# Reshaping a minibinder for a Bet v 1-like protein, one variant at a time

The target is the Bet v I/Major latex protein domain-containing protein from the 50 kb inversion clade, and the sequence shown may be one domain of it. Its family takes its name from the major birch pollen allergen. The binder is a minibinder of 87 residues.

Target sequence: MSLTGKITTEFGIVSPAEKFFHIIAKQLHHVQNITDQVHHGKVHEGDWHAVGSVREWTYVIDGEVTQAKEKFEVVDEDNNTIIVTLFDGDVGKKYKLLKVTLQLNDNKDNDGAGAVIKWTIDYEKIDKDIAAPYGYLGYLTKVTEDIDAHILKA

Starting binder sequence: EEFIEELFEKFEKKMERRFQRFEKKMKNADPDSPEAQKARKKYRKVMRLFNKASEAFYRLQRRRDDDDGDDDDEEELLLLIEELLAQ

Structure prediction before any mutation:
């Protein structure tokens, strides 16, 4: 019935929140070299990391090569929060809205874990016969693990 | 038709609760531990299978007038549900 929904995933990572945030906020152009889930990224409009900038990505969702544009809506360094929207390409064929929120919090008291990462997807489907975007949560989980491992090896 | 839709809705709610249990486990464990690593791998596998099942279900829902409506999507859905329940 409803075309809108929200799905989320939250889990611990070894890296400190600011180091992980730095990869996304300042070194996003390197992510295609960090995980095999991202094949290619380029700037479509603006700069790589500026609020309002648009990137174009080719990536893999559940074995399917996917293309979409991504716009940075919010980059909040003080709260380790980034909000992006995905649109056009394969995403635009399924969703009127696909908003991805990244939130990182240091966890100084938790089992030696560096941080807790939370990904939230807010979506609006084009029509009722479109699956909710669970493939994106799987993708984000894998990309997160690869980035976390990359930071640890450095 | 209505039976398949009802079945999938109940299955979807069950899977959402299962994902929440995975997330709690992954959030509370030492992320570098072998247990957490195994949990994340299983979480991704279950998520992937569920997404494939969801896509198969929605293909069945869209095929009403198309020549491409087929039993393969129904069979795929049932096999994916069976696999997910075995996990």
């Amino acid at each position: 019935m409803s075309l809108t929904g929200k799905i989320t995933t939250e889990f611990g990572i070894v890296s400190p929140a600011e180091k992980f945030f730095h990869i996304i906020a300042k070194q996003l152009h390197h992510v295609q070299n960090i995980t095999d889930q991202v094949h290619h990224g380029k700037v479509h409009e603006g700069d790589w990391h500026a609020v309002g900038s648009v990137r174009e990505w080719t990536y893999v969702i559940d074995g399917e090569v996917t293309q979409a544009k991504e716009k940075f809506e919010v980059v909040d360094e003080d709260n380790n929060t980034i909000i992006v929207t995905l649109f056009d390409g394969d995403v635009g064929k399924k969703y009127k809205l696909l908003k991805v929120t990244l939130q990182l919090n240091d966890n100084k008291d938790n089992d030696g874990a560096g941080a807790v990462i939370k990904w939230t997807i807010d979506y609006e489907k084009i029509d009722k016969d479109i699956a909710a975007p669970y493939g994106y949560l799987g993708y984000l989980t894998k990309v997160t693990e690869d980035i976390d491992a990359h930071i640890l090896k450095a | 038709e209505e039976f398949i839709e009802e079945l999938f809705e109940k299955f979807e709610k069950k899977m959402e609760r299962r994902f929440q249990r995975f997330e709690k486990k992954m959030k509370n464990a030492d992320p570098d531990s072998p247990e957490a690593q195994k949990a994340r791998k299983k979480y991704r596998k279950v998520m992937r299978l569920f997404n494939k099942a969801s896509e198969a279900f929605y293909r069945l829902q869209r095929r009403r007038d198309d020549d491409d409506g087929d039993d393969d999507d129904e069979e795929e859905l049932l096999l994916l549900i069976e696999e997910l329940l075995a996990q």

The site on the target had three parts. A strand from Thr8 to Ile13, with Val116 beside it, offered both backbone and greasy side chains. A helix carried Tyr134, Leu137, Thr141, Lys142 and Glu145. Loops added Asp62, Val14 and the stretch from Asp129 to Ala132.

The binder met this surface mostly with two helices and the loop between them. In helix 1, Lys27 paired with the target's Glu10, and Met26 lay against Phe11. In helix 2, Arg40 and Arg44 paired with Glu145, Met47 and Phe50 covered Tyr134, and Tyr58 rested on the loop at Asp129.

Everything reported here, structures and effects alike, was computed by a structural model; it is plausible but has not been tested by measurement.

Each variant below is compared with the template, meaning the best design up to that point.

## 1. Serine in place of Pro31, methionine in place of Tyr43

Pro31, in the loop between the helices, touched the target's Gly12, Ile13, Val14 and Ala113. Tyr43, in helix 2, hydrogen-bonded to Thr9 and lay against Thr141.

Binding with serine and methionine at these positions was predicted to worsen by a wide margin, so the template was kept. The model could not place either new side chain reliably, which leaves no contacts to read. One possible reason is that small, polar serine gave up the greasy surface proline had offered, but the two mutations were not separated.

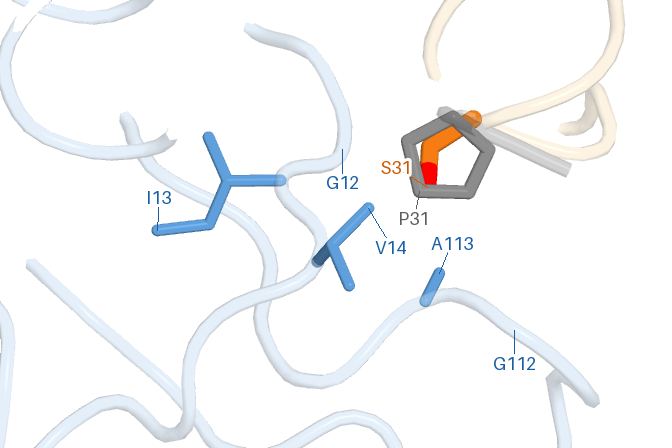
Close-up of serine in place of Pro31, with the old side chain gray, the new one orange, and the target's Gly12, Ile13, Val14, Gly112 and Ala113 blue. In every panel, a dashed line is a polar contact in that particular model; some don't hold up in repeat predictions, and the text doesn't count them.

## 2. Alanine in place of Asn51, phenylalanine in place of Tyr58

Both residues sat in helix 2. Asn51 hydrogen-bonded to the target's Asp62 and touched Gly135, while Tyr58 lay against Asp129, Ile130 and Ala131.

Given these two mutations, the model would expect binding that is essentially unaltered, and the template stayed in place. Ala51 touched Tyr134 instead of its former partners, and Phe58 kept all three of tyrosine's contacts. Phenylalanine retains the aromatic ring and loses only the hydroxyl, which probably explains why those contacts survived.

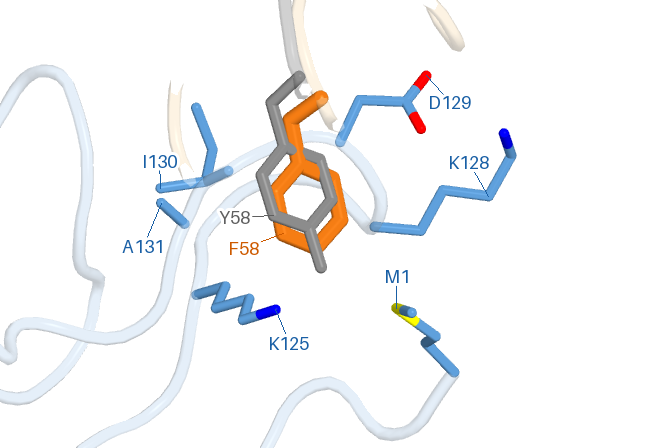
Close-up of phenylalanine in place of Tyr58, near the target's Lys128, Asp129, Ile130 and Ala131.

## 3. Glutamate in place of Asp32, isoleucine in place of Phe50

Asp32, in the loop, touched the target's Val14. Phe50, in helix 2, lay against Tyr134.

With glutamate and isoleucine, the predicted affinity of the binder for the target fell steeply, and the template was unchanged. Neither new side chain had a dependable position in the model. Isoleucine lacks the aromatic ring that phenylalanine had set against Tyr134, which may have contributed, though the longer acid at position 32 cannot be ruled out.

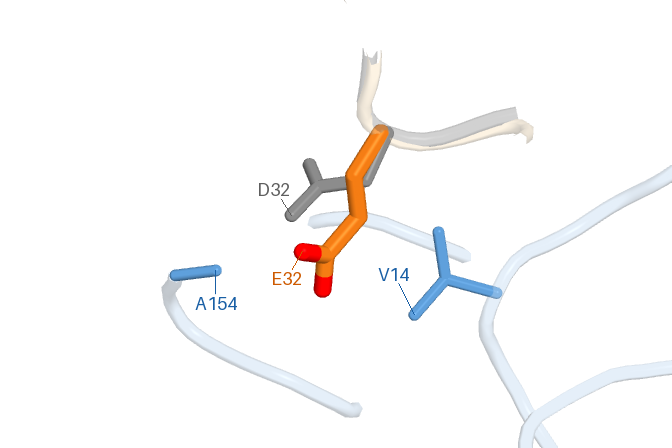
Close-up of glutamate in place of Asp32, near the target's Val14 and Ala154.

## 4. Glutamate in place of Arg48, histidine in place of Tyr58

Arg48, in helix 2, rested against the target's Asp62. Tyr58, farther along the same helix, covered Asp129, Ile130 and Ala131.

The variant with Glu48 and His58 was predicted to show weaker binding than the template, which was therefore retained. His58 kept the three contacts of tyrosine, and Asn51 gained a hydrogen bond to the backbone of Gly135. Glu48, however, now faced Asp62 with the same negative charge. That repulsion is a likely cause of the loss, although histidine's share is unknown.

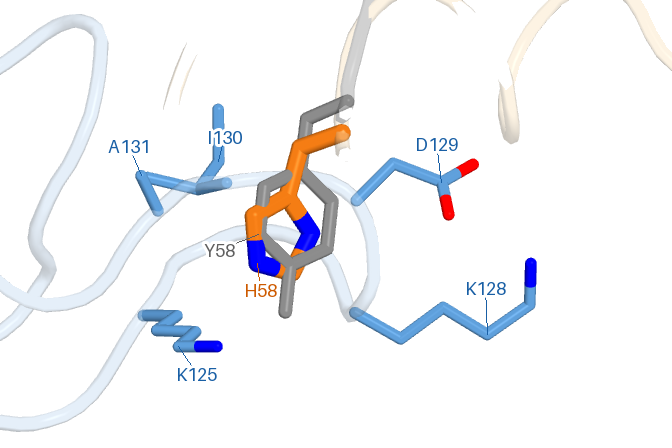
Close-up of histidine in place of Tyr58, near the target's Lys125, Lys128, Asp129, Ile130 and Ala131.

## 5. Histidine in place of Lys27, tyrosine in place of Arg44

Lys27, in helix 1, formed a salt bridge with the target's Glu10 and touched Val116. Arg44, in helix 2, formed one with Glu145 and lay along Thr141 and Lys142, the latter carrying the same positive charge.

Binding with histidine and tyrosine here was predicted to worsen severely, and the template did not change. The model gave no trustworthy placement for either residue. Tyrosine carries no charge to offer Glu145, so a lost salt bridge is one plausible reason.

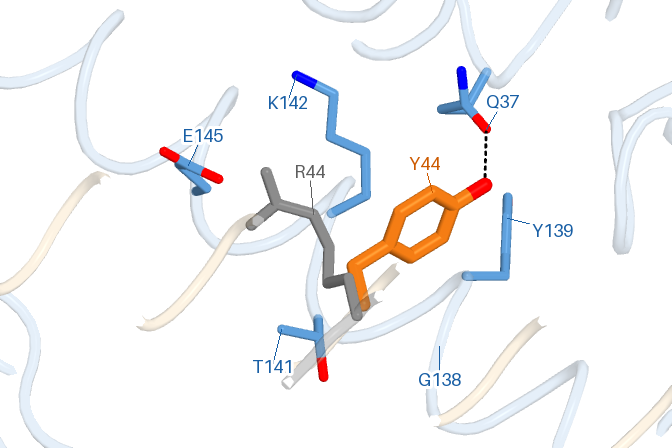
Close-up of tyrosine in place of Arg44, near the target's Thr141, Lys142 and Glu145.

## 6. Valine in place of Lys27, leucine in place of Met47

Lys27 still held its salt bridge with the target's Glu10 and its contact with Val116. Met47, in helix 2, lay against Tyr134 and Leu137.

Given valine and leucine, the model would expect binding that is improved, so both mutations were carried forward into a new template. Val27 kept its contacts with Glu10 and Val116 and added Phe11, while Leu47 held on to both of methionine's partners. Nearby, Arg40 gained contact with Phe11, and Tyr43 shifted its packing from Thr141 to Thr9. A compact, greasy side chain probably suits the surface formed by Phe11 and Val116, even at the price of a salt bridge. How much leucine contributed is not known.

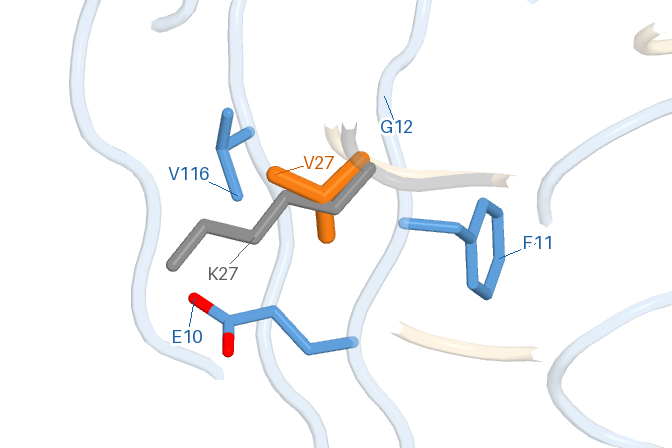
Close-up of valine in place of Lys27, near the target's Glu10, Phe11, Gly12 and Val116.

## 7. Phenylalanine in place of Val27, asparagine in place of Arg48

In the new template, Val27 touched the target's Glu10, Phe11 and Val116. Arg48 still lay against Asp62.

With phenylalanine and asparagine, the predicted affinity of the binder for the target dropped sharply, and the template stayed as it was. Asn48 did find a hydrogen bond to Asp62. Phe27 kept Phe11 and Val116 but lost Glu10, and the backbone hydrogen bond between the binder's Met26 and the target's Gly12 disappeared. Phenylalanine is much larger than valine, and its bulk may have disturbed this close pairing.

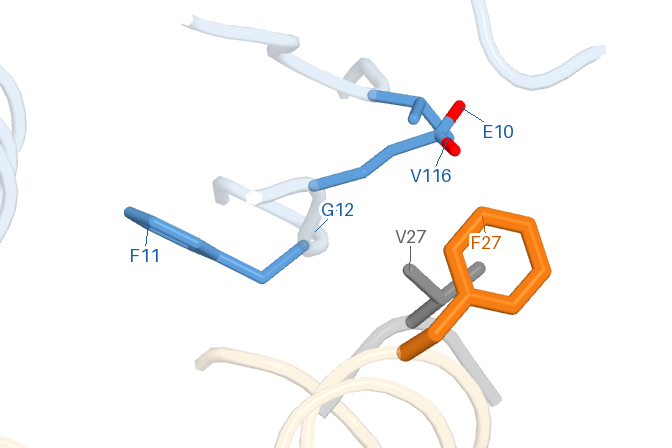
Close-up of phenylalanine in place of Val27, near the target's Glu10, Phe11, Gly12 and Val116.

## 8. Aspartate in place of Glu16, leucine in place of Phe19

Both residues sat in helix 1 and faced the target's Tyr134. Glu16 only grazed it in this template, while Phe19 lay firmly against it.

The variant with Asp16 and Leu19 was predicted to show weaker binding than the template, which was kept. Asp16 still grazed Tyr134 and Leu19 still touched it. Glu5 gained contact with Met1 of the target, and Asn51 with Tyr134. The loss of an aromatic ring beside Tyr134 may matter more than the contact list suggests.

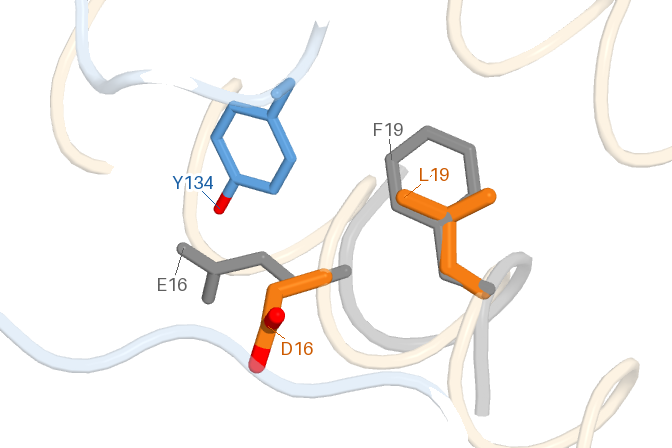
Close-up of leucine in place of Phe19 and aspartate in place of Glu16, both near the target's Tyr134.

## 9. Alanine in place of Glu23, glycine in place of Asp32

Glu23, in helix 1, touched the target's Thr9. Asp32, in the loop, lay against Val14.

Binding with alanine and glycine was predicted to improve, and the template now took on both mutations alongside Val27 and Leu47. Yet the direct contacts shrank: Ala23 made only a marginal contact with Glu10, and Gly32 an equally slight one with Val14. The contacts therefore do not explain the gain, and nothing shows which mutation produced it.

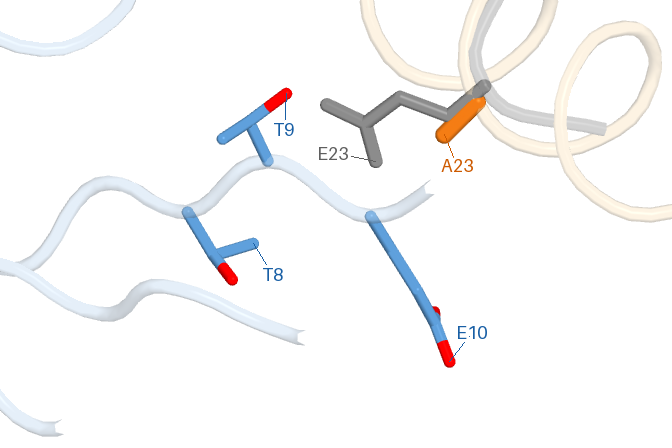
Close-up of alanine in place of Glu23, near the target's Thr8, Thr9 and Glu10.

## 10. Leucine in place of Phe50, glutamate in place of Ser54

Phe50 lay against the target's Tyr134. Ser54, one turn later in helix 2, just brushed Ala131.

Given leucine and glutamate, the model would expect binding that is greatly diminished, so the template stood. Leu50 still reached Tyr134, and Glu54 packed against Ala131 and hydrogen-bonded to the backbone of Ala132. Arg44 also gained Gly138. Elsewhere, the pairing of Met26 with Gly12, the contact of Val27 with Val116 and a hydrogen bond from Arg62 to the backbone of Asp129 were lost. Those losses may outweigh the local gains.

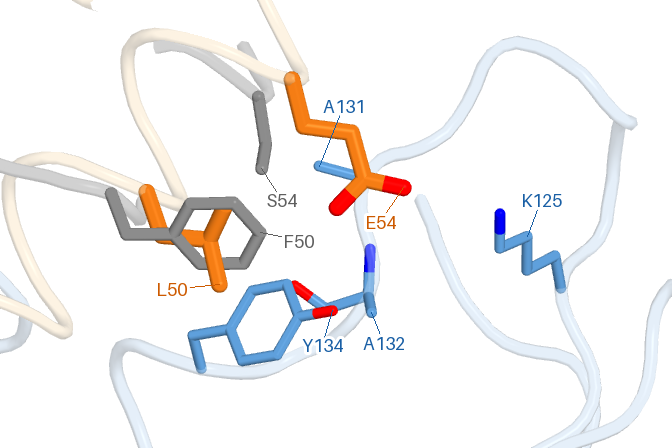
Close-up of glutamate in place of Ser54 and leucine in place of Phe50, near the target's Lys125, Ala131, Ala132 and Tyr134.

## 11. Alanine in place of Met15, tryptophan in place of Phe57

Neither Met15, in helix 1, nor Phe57, in helix 2, made a lasting contact with the target.

With alanine and tryptophan, the predicted affinity of the binder for the target stayed about where it was, and the template was not replaced. Trp57 reached Asp129, while Ala15 touched nothing. Glu55 gained a salt bridge with Lys94, Arg44 a contact with Gly138, and Asn51 one with Gly135. Against that, Met26 lost its backbone bond to Gly12, and Val27 lost Glu10 and Val116. Gains and losses may simply have offset each other.

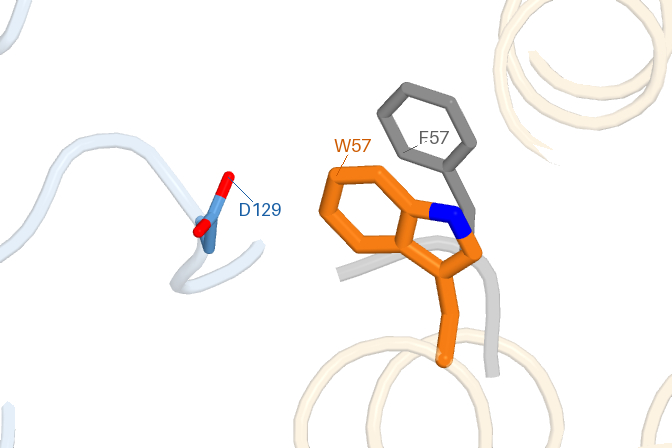
Close-up of tryptophan in place of Phe57, near the target's Asp129.

## 12. Phenylalanine in place of Val27, serine in place of Leu47

Val27 lay against the target's Glu10, Phe11 and Val116, and Leu47 against Tyr134 and Leu137.

The variant with Phe27 and Ser47 was predicted to show far weaker binding than the template, which was left alone. Phe27 kept only Val116. Ser47 hydrogen-bonded to the backbone of Tyr134 and Gly138, Glu12 hydrogen-bonded to Tyr134, and Phe19 and Tyr43 moved onto Leu137. The Met26 pairing and Arg44's salt bridge with Glu145 were lost. Small, polar serine probably made a poor substitute for leucine's greasy surface.

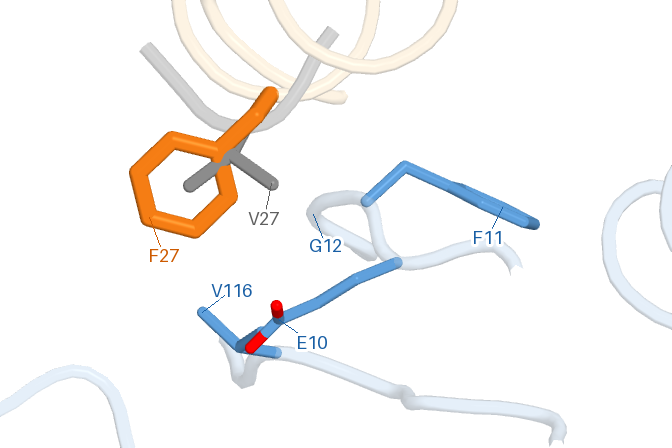
Close-up of phenylalanine in place of Val27, near the target's Glu10, Phe11, Gly12 and Val116.

## 13. Glutamate in place of Arg44, lysine in place of Arg48

Arg44 formed a salt bridge with the target's Glu145 and touched Thr141 and Lys142. Arg48 lay against Asp62.

Binding with glutamate and lysine was predicted to worsen drastically, and the template held its place. Glu44 kept Thr141 but now faced Glu145 with a matching negative charge, and Lys48 settled on no target residue. Asn51 gained Tyr134 and Tyr58 a hydrogen bond to Lys125, while the Met26 pairing vanished. Charge repulsion at Glu145 is a probable contributor.

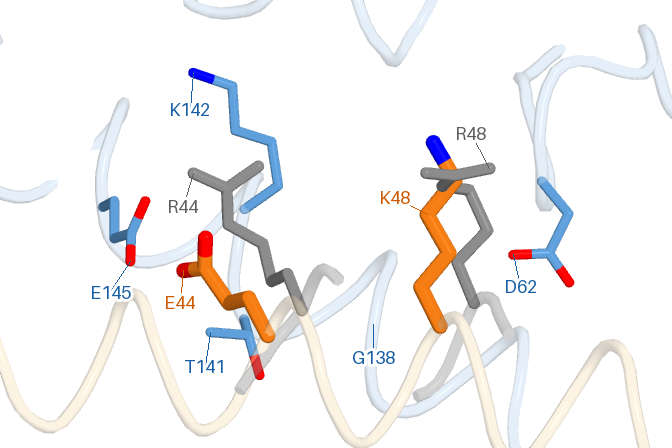
Close-up of glutamate in place of Arg44 and lysine in place of Arg48, near the target's Asp62, Thr141, Lys142 and Glu145.

## 14. Phenylalanine in place of Tyr43, arginine in place of Glu75

Tyr43 hydrogen-bonded to the target's Thr9 and packed against it. Glu75, in helix 3, had no steady contact with the target.

Given phenylalanine and arginine, the model would expect binding that is nearly unaltered, and the template remained. Phe43 still packed against Thr9 without the hydrogen bond, and Arg75 touched nothing. The aromatic ring may therefore count for more than the hydroxyl at position 43.

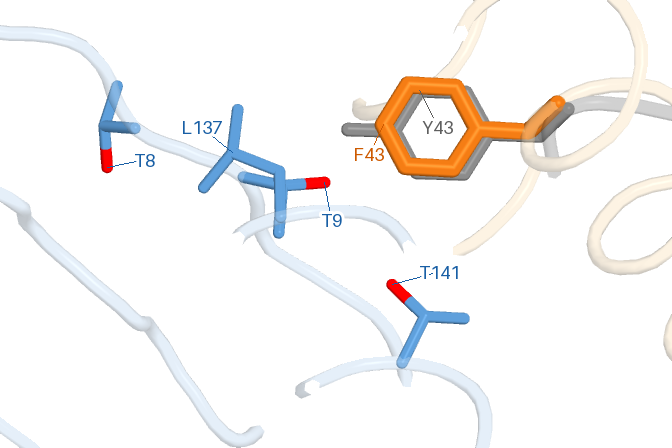
Close-up of phenylalanine in place of Tyr43, near the target's Thr8, Thr9, Leu137 and Thr141.

## 15. Glutamate in place of Arg44, leucine in place of Phe50

Arg44 still paired with the target's Glu145 and touched Thr141 and Lys142. Phe50 still covered Tyr134.

With glutamate and leucine, the predicted affinity of the binder for the target collapsed, and the template was retained. The model offered no reliable position for either side chain. A negative charge brought toward Glu145 is again a reasonable suspect, but leucine's part remains open.

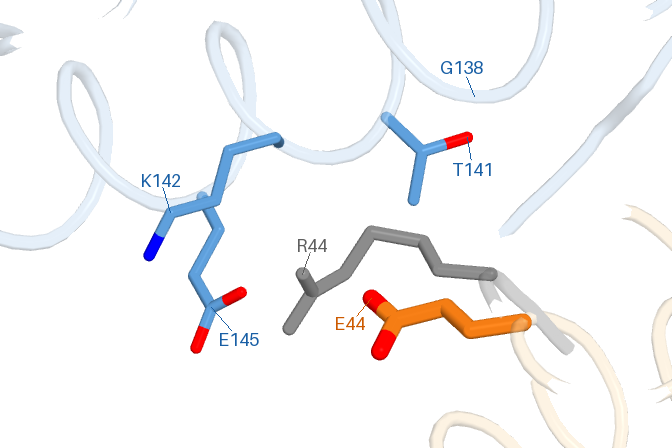
Close-up of glutamate in place of Arg44, near the target's Gly138, Thr141, Lys142 and Glu145.

## 16. Tyrosine in place of Ala23, leucine in place of Phe50

Ala23 had only its marginal contact with the target's Glu10, and Phe50 lay against Tyr134.

The variant with Tyr23 and Leu50 was predicted to show much weaker binding than the template, which stayed unchanged. Tyr23 packed against Thr9 and Glu10 and hydrogen-bonded to the backbone of Glu10, and Leu50 still touched Tyr134. But Phe19 lost Tyr134, Val27 lost Glu10, and Met26 lost its pairing with Gly12. The larger tyrosine may have gained its own contacts at its neighbors' expense.

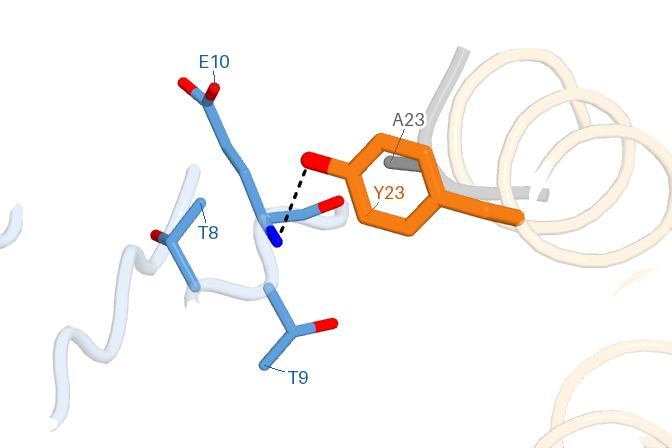
Close-up of tyrosine in place of Ala23, near the target's Thr8, Thr9 and Glu10.

## The resulting design

The best design overall was the template with Ala23, Val27, Gly32 and Leu47. Its binding was predicted to be far stronger than that of the starting design.

Final binder sequence: EEFIEELFEKFEKKMERRFQRFAKKMVNADPGSPEAQKARKKYRKVLRLFNKASEAFYRLQRRRDDDDGDDDDEEELLLLIEELLAQ

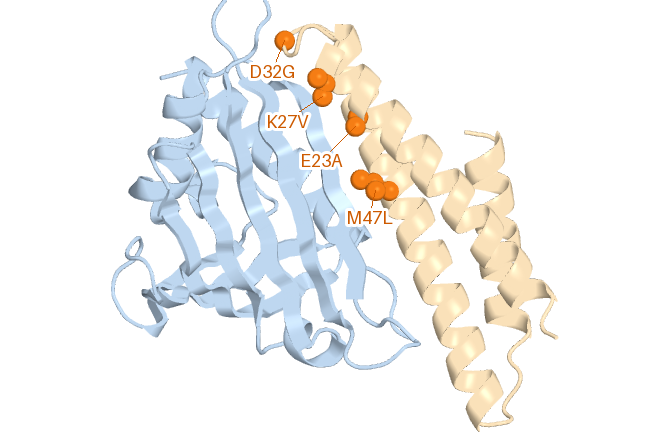
The whole final complex, with the target pale blue, the binder pale orange, and the side chains that differ from the start shown as orange spheres.

## What this target wants from a binder

Along the target's Glu10, Phe11 and Val116, the predictions favor a compact, greasy residue at binder position 27. Valine came in with a predicted gain, while phenylalanine fared badly twice, each time with a partner mutation. The neighboring Met26 backbone bond to Gly12 seems worth protecting, though one variant lost it and was still predicted to hold level.

Around the target's Tyr134, they favor keeping phenylalanine at positions 19 and 50 and a greasy residue such as leucine at 47. Every replacement of Phe50 accompanied a large predicted loss, but none was tested alone.

Facing the target's Glu145, a positive charge at position 44 looks valuable: tyrosine and glutamate both coincided with steep predicted losses. Arginine at 48, beside Asp62, is also the safer choice, since glutamate, asparagine and lysine all appeared in variants that were predicted to bind less well.

An aromatic residue suits position 43, near Thr9, and position 58, against the loop at Asp129, where phenylalanine seemed to serve about as well as tyrosine in the predictions. Proline at 31 is best left alone on present evidence. Small residues at 23 and 32 are favored as a pair, for reasons the contacts do not reveal.

What to avoid, then, is negative charge facing Asp62 or Glu145, bulk at position 27, and trust in added contacts alone: several variants gained new ones and were still predicted to bind less well.